# A nanobody against a bacterial RiboL-PSP-HEPN domain protein

The surface covered by this nanobody combined a loop, one face of a helix and the proline-rich stretch near the target's C-terminus. It was largely nonpolar, with charged and polar side chains along the helix. The target was a bacterial RiboL-PSP-HEPN domain-containing protein.

Target sequence: MGLEDWATRVSGARRAAHNVLAKHESAASRIVLLEDLSKHLSGTPVDVQDYFSEAISCLENELYRSGIVLAWAGHFNVFSEVCFQKHEADIRAARPKWAFKDLAELKELVAESQFLTVAKDVKFTTKAKLRILDGQLSQRNQCAHPTLYRPSMNAAIGYVDDMIRQTLVYLPPPSP

Starting nanobody: EVQLVESGGGLVQAGGSLRLSCVASGISSNLSFMAWYRQPPGNERDWVATIWFGTISYADSVKGRFTVSRDNAKNTLYLQMNSLEPEDTATYYCWDFLEKIWGQGTLVTVSS

Co-folded model of the target and the binder:
């Protein structure tokens, strides 16, 4: 191997190592930003805060499917409780054949997708937002079942970011 | 429409106790989806405690010292504050998650 061949191999190895390090630094920065964003979830129930904290911990440990599942669970808990408290009578009127005494029974009776649909019907959410929520639920389902789906790091970070921001809508703005 | 009026603030010495009240009017208020927040002088608003669908949660900084309770007959949410510290000095606000409104606030000053 000549000196030129050696130099070419070293240069290629150096570029490969740089790319790996740059990717790692970018991911770490984005996770720190998620941690900062999640601090604004104070005000939700402690169990909800724990779900998001654990979701971020999953991302830190490259457990991307688990992070997505936990973030959805935290978000949907808030979404469903606010929707039910505000629109229980409307939900019963829109779905008279749904026999439930409280939200816990309703969650056992119907799929999350059916809950999202009735949330749109009672005007808790819009048709456009329902399409986004249905897609997010579909991604959660791909993570929650034994499939070959493996979300990328960036997809998982973006998903958790979306869940946090969508949950923050129910909290007071930063100042009175 | 709902209005929230906080009261019970004042000056208290460290180690003392104070009870804040938040009276909700306008009838549609449900004391099951309420929170207490506080804003220290010159700082951002901090979460203190939440009643949410039958569950009460507290910020770590107040857990064990503060207690949330309610009286539905008086449509009033309470914050009992014990073992007060100078760091508890702030304007205290109640928040209604469903109506998305604040009260006007009540000032608590804890002197050393």

Residues are numbered sequentially along each chain, not by an antibody scheme. Every structure and change in binding described here was computed, and none was measured. Each variant was built on the best design up to that point, called the working design.

## 1. F53W, S57A and F97W

The F53W, S57A and F97W variant, set against the starting design, was predicted to be a much weaker binder and was dropped. In the starting complex, CDR2's Phe53 lay against the target's Glu81, Phe84 and Leu103, Ser57 hydrogen-bonded to the backbone of target Val46, and CDR3's Phe97 rested on target Leu171. The variant could not be placed reliably. Two larger rings and a missing hydroxyl all offered explanations, but no single swap could be blamed.

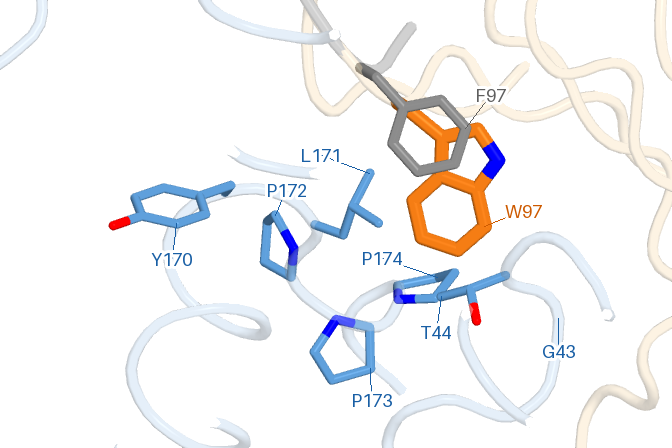
F97W near target Gly43 and Tyr170 to Pro174, with the old side chain gray, the new one orange and target residues blue. Throughout, dashed lines are the polar contacts of just the one model drawn; the description keeps to bonds found in a majority of the models.

## 2. S57T

Should S57T be adopted, the model indicated, the target would be held more weakly. Threonine still touched target Val46 but lost serine's hydrogen bond to its backbone, perhaps because the added methyl group turned the hydroxyl away. New contacts from the binder's Leu98 to target Val82, and from its Lys100 to target Val169, did not compensate. Ser57 stayed.

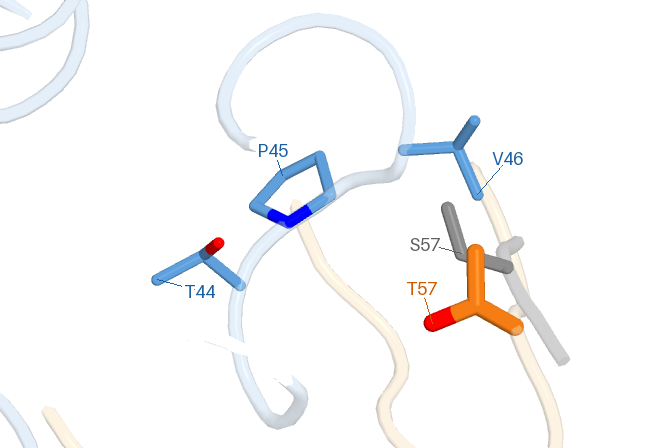
S57T beside target Thr44, Pro45 and Val46.

## 3. L98D

L98D greatly weakened predicted binding. Leu98, in CDR3, had leaned on Gln85 of the target helix, and with aspartate no dependable binding pose emerged. A short, charged side chain probably could not replace leucine's nonpolar surface there. The leucine was kept.

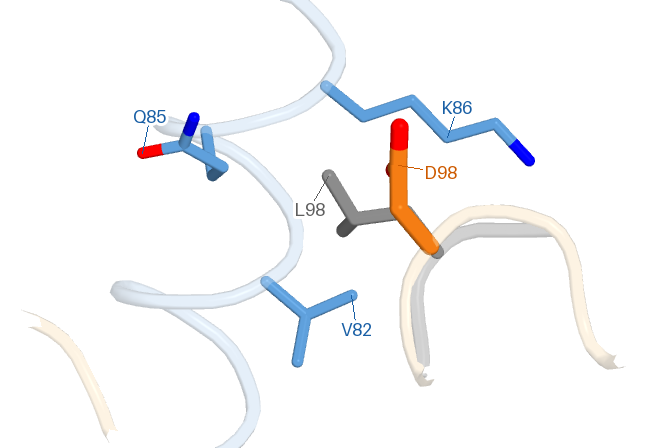
L98D, laid onto the earlier design's pose, near target Val82, Gln85 and Lys86.

## 4. L31V

The L31V variant was predicted to be a stronger binder than the starting design and became the working design. Neither leucine nor valine at this CDR1 position made consistent contact with the target. Elsewhere, the binder's Lys100 gained target Tyr170, while its Trp52 lost target Val82. The smaller, branched residue may have altered how the loop settled, but the contacts did not explain the gain.

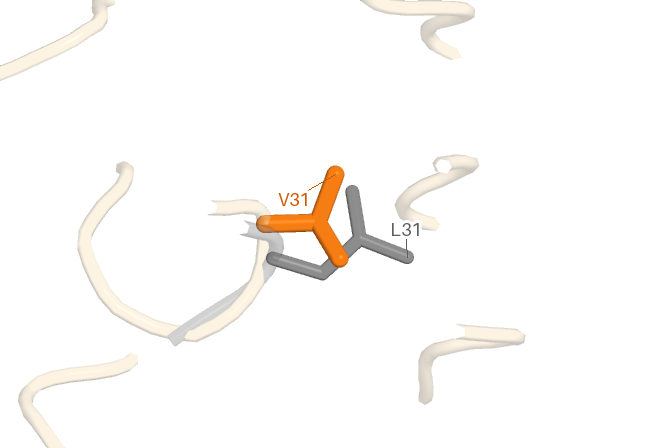
L31V, with no target residue close enough to be drawn.

## 5. L98E

With L98E adopted, the target was expected to be held far more weakly. Leu98 now touched both Gln85 and Lys86 of the target. Glutamate kept only Lys86 and formed no salt bridge with it. The binder's Phe33 also came away from target Glu81 and Gln85, and its Lys100 from target Tyr170. With both acids having fared badly, this position appeared to need nonpolar bulk despite the nearby positive charge, and Leu98 remained.

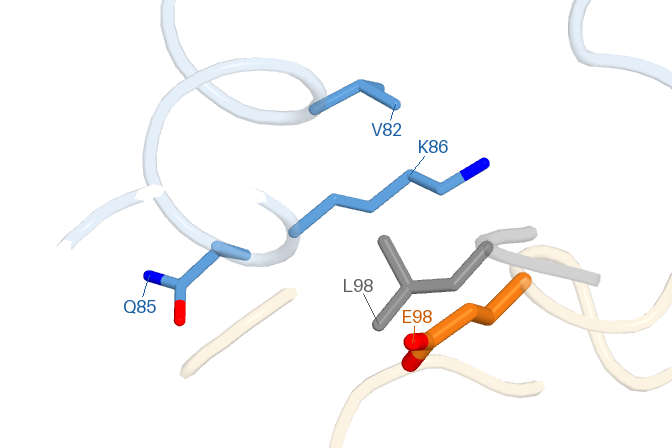
L98E beside target Val82, Gln85 and Lys86.

## 6. F33N

F33N sharply weakened binding in the prediction and was discarded. In the working design, this CDR1 ring spanned Glu81, Val82 and Gln85 on the target helix, whereas asparagine reached only Gln85. The binder's Trp52 gained a hydrogen bond to Glu81 and a contact with Val82, and its Phe53 reached target Leu103, but these were not enough. A small amide presumably could not cover the helix as a broad ring did.

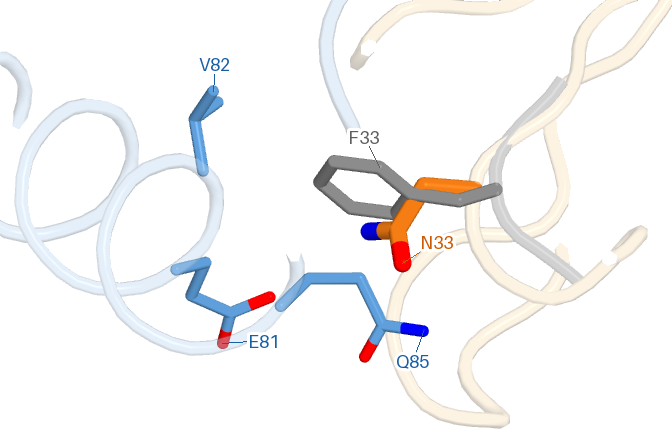
F33N facing target Glu81, Val82 and Gln85.

## 7. F53D

Set against the working design, the F53D variant was modelled as a stronger binder, and it was carried forward. Phe53 had been touching target Gln85. Aspartate gave that up and sat near target Glu81, a pairing of like charges that would ordinarily be unfavorable.

The surrounding interface also changed. The binder's Trp95 gained target Tyr170 and Pro173, and its Leu98 gained Val82. Meanwhile its Phe33 lost Val82, and its Ser57 and Lys100 lost their hydrogen bonds to the backbones of target Val46 and Val169. Removing the ring may have let the nanobody seat better, since nothing suggested that the charge itself helped.

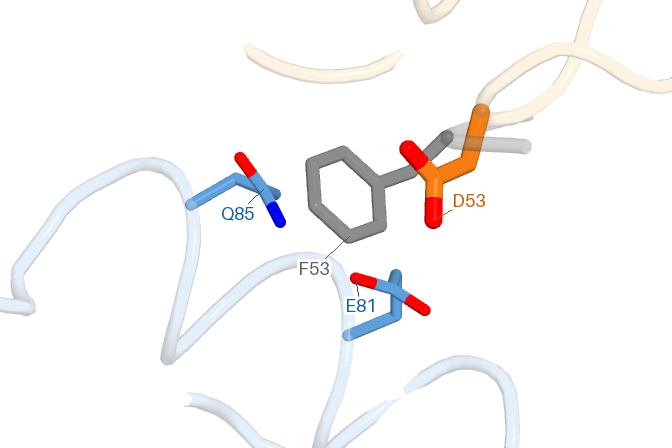
F53D near target Glu81 and Gln85.

## 8. T55S

Were T55S adopted, the target would be held about as tightly as before, by the model's estimate. Neither residue at this CDR2 position engaged the target consistently, so losing a methyl group had little to disturb. The working design kept Thr55.

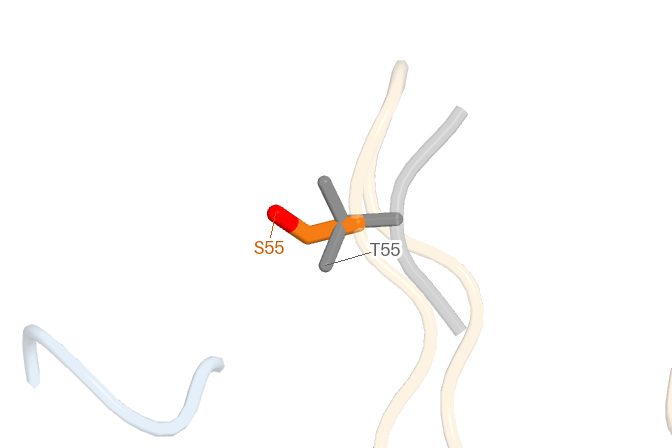
T55S, with no target residue near enough to appear.

## 9. F33M, W52T and F97L

Together, F33M, W52T and F97L greatly weakened predicted binding and were rejected. They removed three aromatic side chains: Phe33 from target Glu81 and Gln85, Trp52 from target Pro45, Val78 and Glu81, and Phe97 from target Leu171. The model found no trustworthy placement for the variant. Losing so much flat surface was a plausible cause, though the individual costs could not be separated.

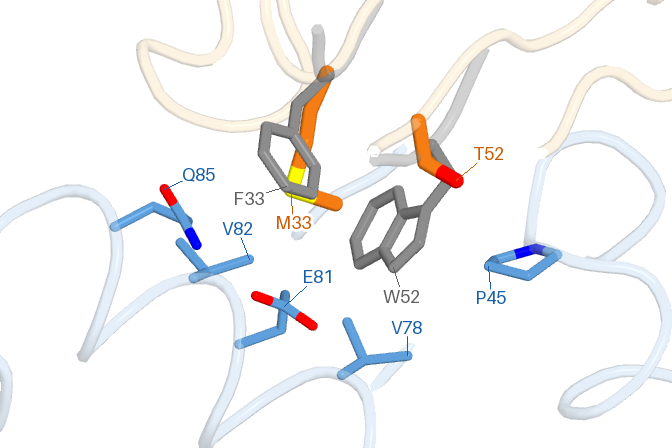
F33M and W52T, laid onto the earlier design's pose, near target Pro45, Val78, Glu81, Val82 and Gln85.

## 10. W52D

The W52D variant was computed to be a far weaker binder than the working design. In CDR2, Trp52 had bridged the target's loop at Pro45 and its helix at Val78 and Glu81. With aspartate, the nanobody took a different pose, in which Asp52 formed a salt bridge with target Arg165. That ion pair was no substitute, which suggested that the large indole helped anchor the original arrangement. Trp52 was retained.

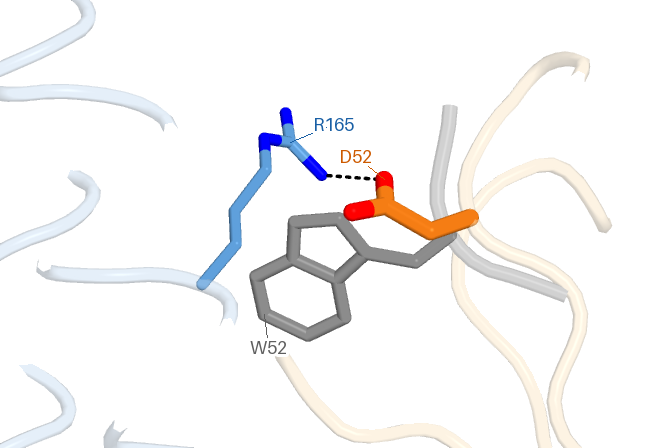
W52D near target Arg165, with the old binder laid onto the new pose.

## 11. F97R, L98D and K100P

Adopting F97R, L98D and K100P was predicted to loosen the hold on the target severely. In CDR3, Phe97 had covered target Leu171, and Lys100 had lain along target Val169 and Tyr170. Leu98 had touched target Val82, Gln85 and Lys86, with its backbone hydrogen-bonded to Lys86. No convincing complex was obtained, and the swaps were dropped. L98D had already done badly alone in an earlier background, so little could be concluded about the other two.

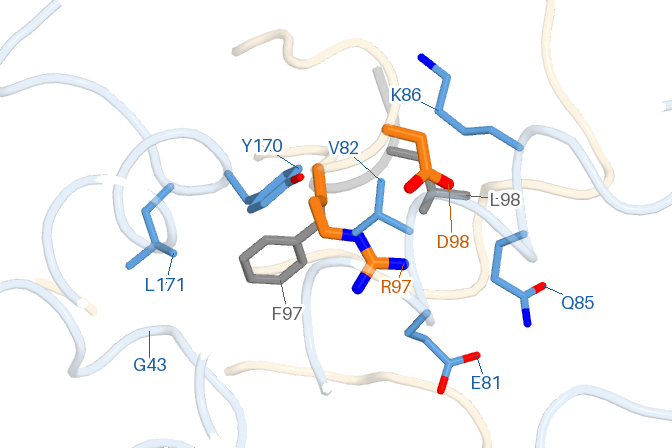
F97R and L98D, laid onto the earlier design's pose, near target Val82, Gln85, Lys86, Tyr170 and Leu171.

## 12. S57T

S57T, made on the current working design, left predicted binding essentially unchanged. Ser57 now only grazed target Val46, and threonine made fuller contact with it. The same swap had been harmful when serine had a hydrogen bond to lose. That bond had disappeared with F53D, which probably explained the difference. The swap was not carried forward from this variant.

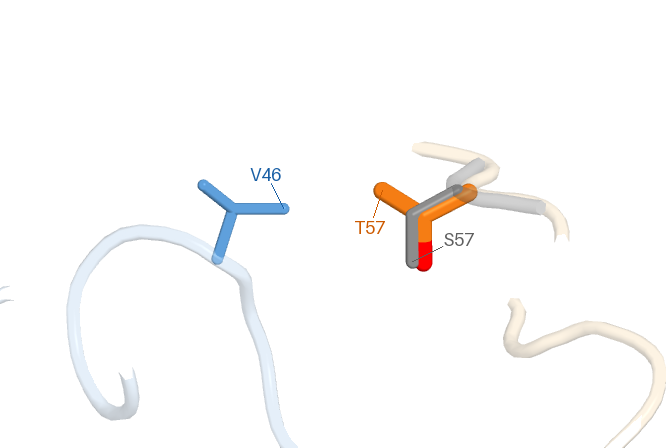
S57T next to target Val46.

## 13. I56L

The I56L variant was predicted to bind about as well as the working design. Neither isomer at this CDR2 position had a lasting contact with the target. Neighboring Ser57 recovered its contact with target Val46 and the hydrogen bond to that backbone, yet no benefit followed, so the bond was apparently not decisive in every setting. Ile56 stayed.

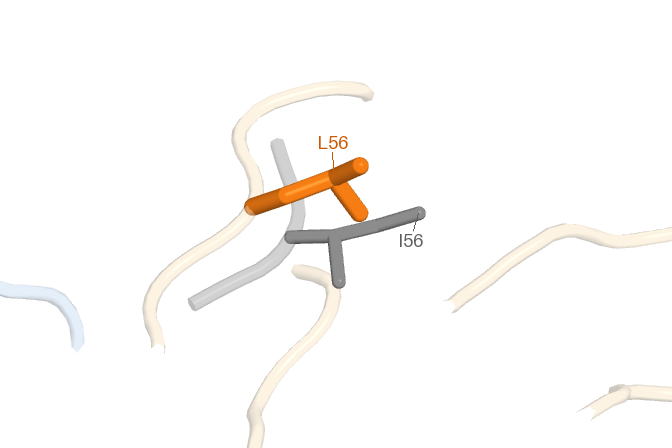
I56L, with no target residue within drawing range.

## 14. S28G, D53G and S57T

With S28G, D53G and S57T adopted, the target was expected to be held more tightly, and this variant became the working design. Position 28, in CDR1, stayed clear of the target with either residue. Gly53 made no regular contact but removed the negative charge beside target Glu81, and Thr57 rested against target Val46, which serine had only brushed. Relief of repulsion was an attractive explanation, particularly as S57T alone had been neutral, but neither glycine swap was isolated.

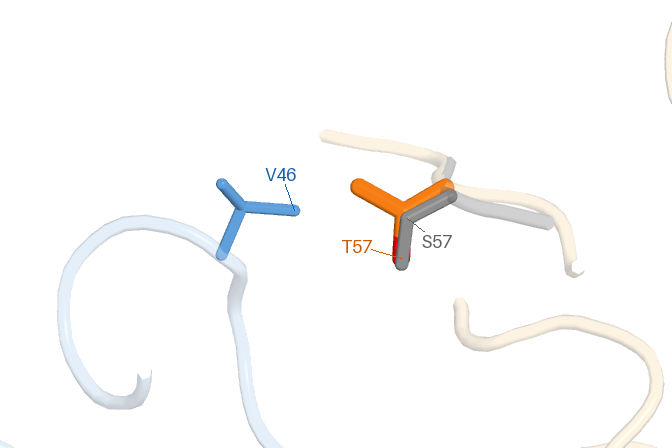
S57T alongside target Val46.

## 15. T57R, W95V and F97Y

T57R, W95V and F97Y greatly weakened modelled binding and were not kept. CDR3's Trp95 had stretched along target Tyr170, Leu171, Pro172 and Pro173 and hydrogen-bonded to the Tyr170 backbone. Valine reached only Pro172. The pose shifted, and the binder's framework residues Tyr37 and Trp102 both left that proline.

Arg57 kept target Val46 and added Pro45, while Tyr97 kept target Leu171 and added Gly43 and Pro172. New hydrogen bonds ran from the binder's Arg57, Tyr97, Lys100 and Trp102 to the target backbone at Ser42, Gly43, Val169 and Pro173, respectively. They may not have repaid the lost indole, although W95V was not tested alone.

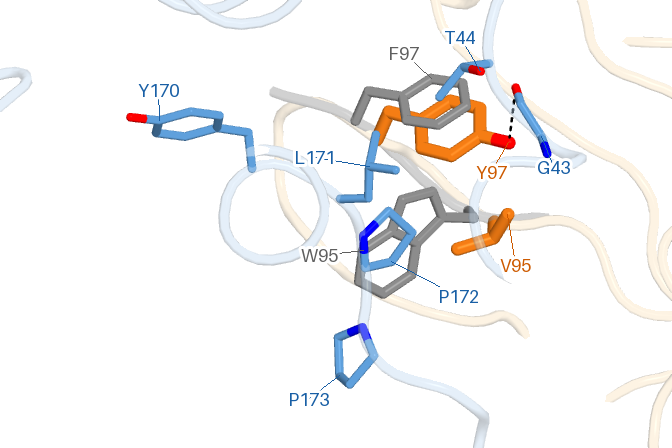
F97Y and W95V near target Gly43, Thr44 and Tyr170 to Pro173.

## 16. N30Y

The N30Y variant, set against the working design, was predicted to be a much weaker binder. Asn30, in CDR1, had made only glancing contact with target Gln85, and the tyrosine variant had no reliable pose. The ring might have crowded the helix or disturbed the loop, but the contacts did not show why. Asn30 was kept.

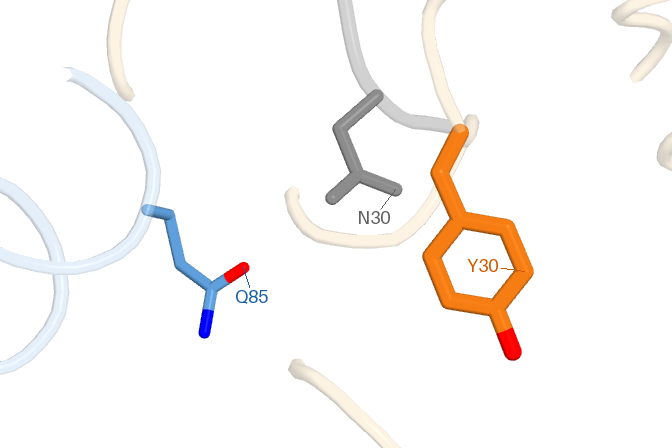
N30Y, laid onto the earlier design's pose, near target Gln85.

## What this target wants from a binder

The best design was variant 14, which differed from the start by S28G, L31V, F53G and S57T. Its interface was modelled with confidence, and its predicted binding was far stronger than that of the starting nanobody.

Final nanobody: EVQLVESGGGLVQAGGSLRLSCVASGIGSNVSFMAWYRQPPGNERDWVATIWGGTITYADSVKGRFTVSRDNAKNTLYLQMNSLEPEDTATYYCWDFLEKIWGQGTLVTVSS

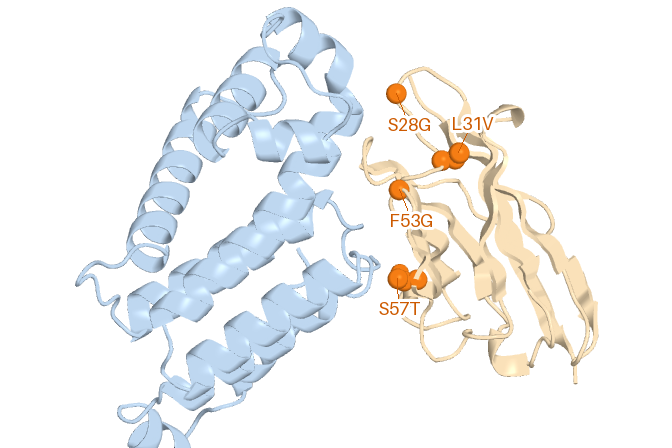
The final complex, with the target pale blue, the binder pale orange and side chains that differ from the start as orange spheres.

On the target helix, the predictions favored broad, nonpolar binder side chains: Phe33 over Glu81 and Gln85, Trp52 between Pro45 and the helix, and Leu98 against Val82, Gln85 and Lys86. Single swaps supported all three. The binder's Glu99 supplied a salt bridge to Lys86, though it was never varied.

Along the target's C-terminal stretch, the favored design used Trp95 across Tyr170 to Pro173, Phe97 on Leu171, Lys100 on Val169, and Tyr37 and Trp102 on Pro172. At the target loop, the binder's Trp47 covered Ser42 and Gly43, Thr50 hydrogen-bonded to the Gly43 backbone, and Thr57 met Val46. Of these, only position 57 was varied alone, and it accepted serine or threonine depending on context.

The predictions also favored valine over leucine at binder position 31 and a small residue at 53. They argued against acids at 52 or 98, a small amide at 33, tyrosine at 30, and trading aromatic coverage for new polar contacts.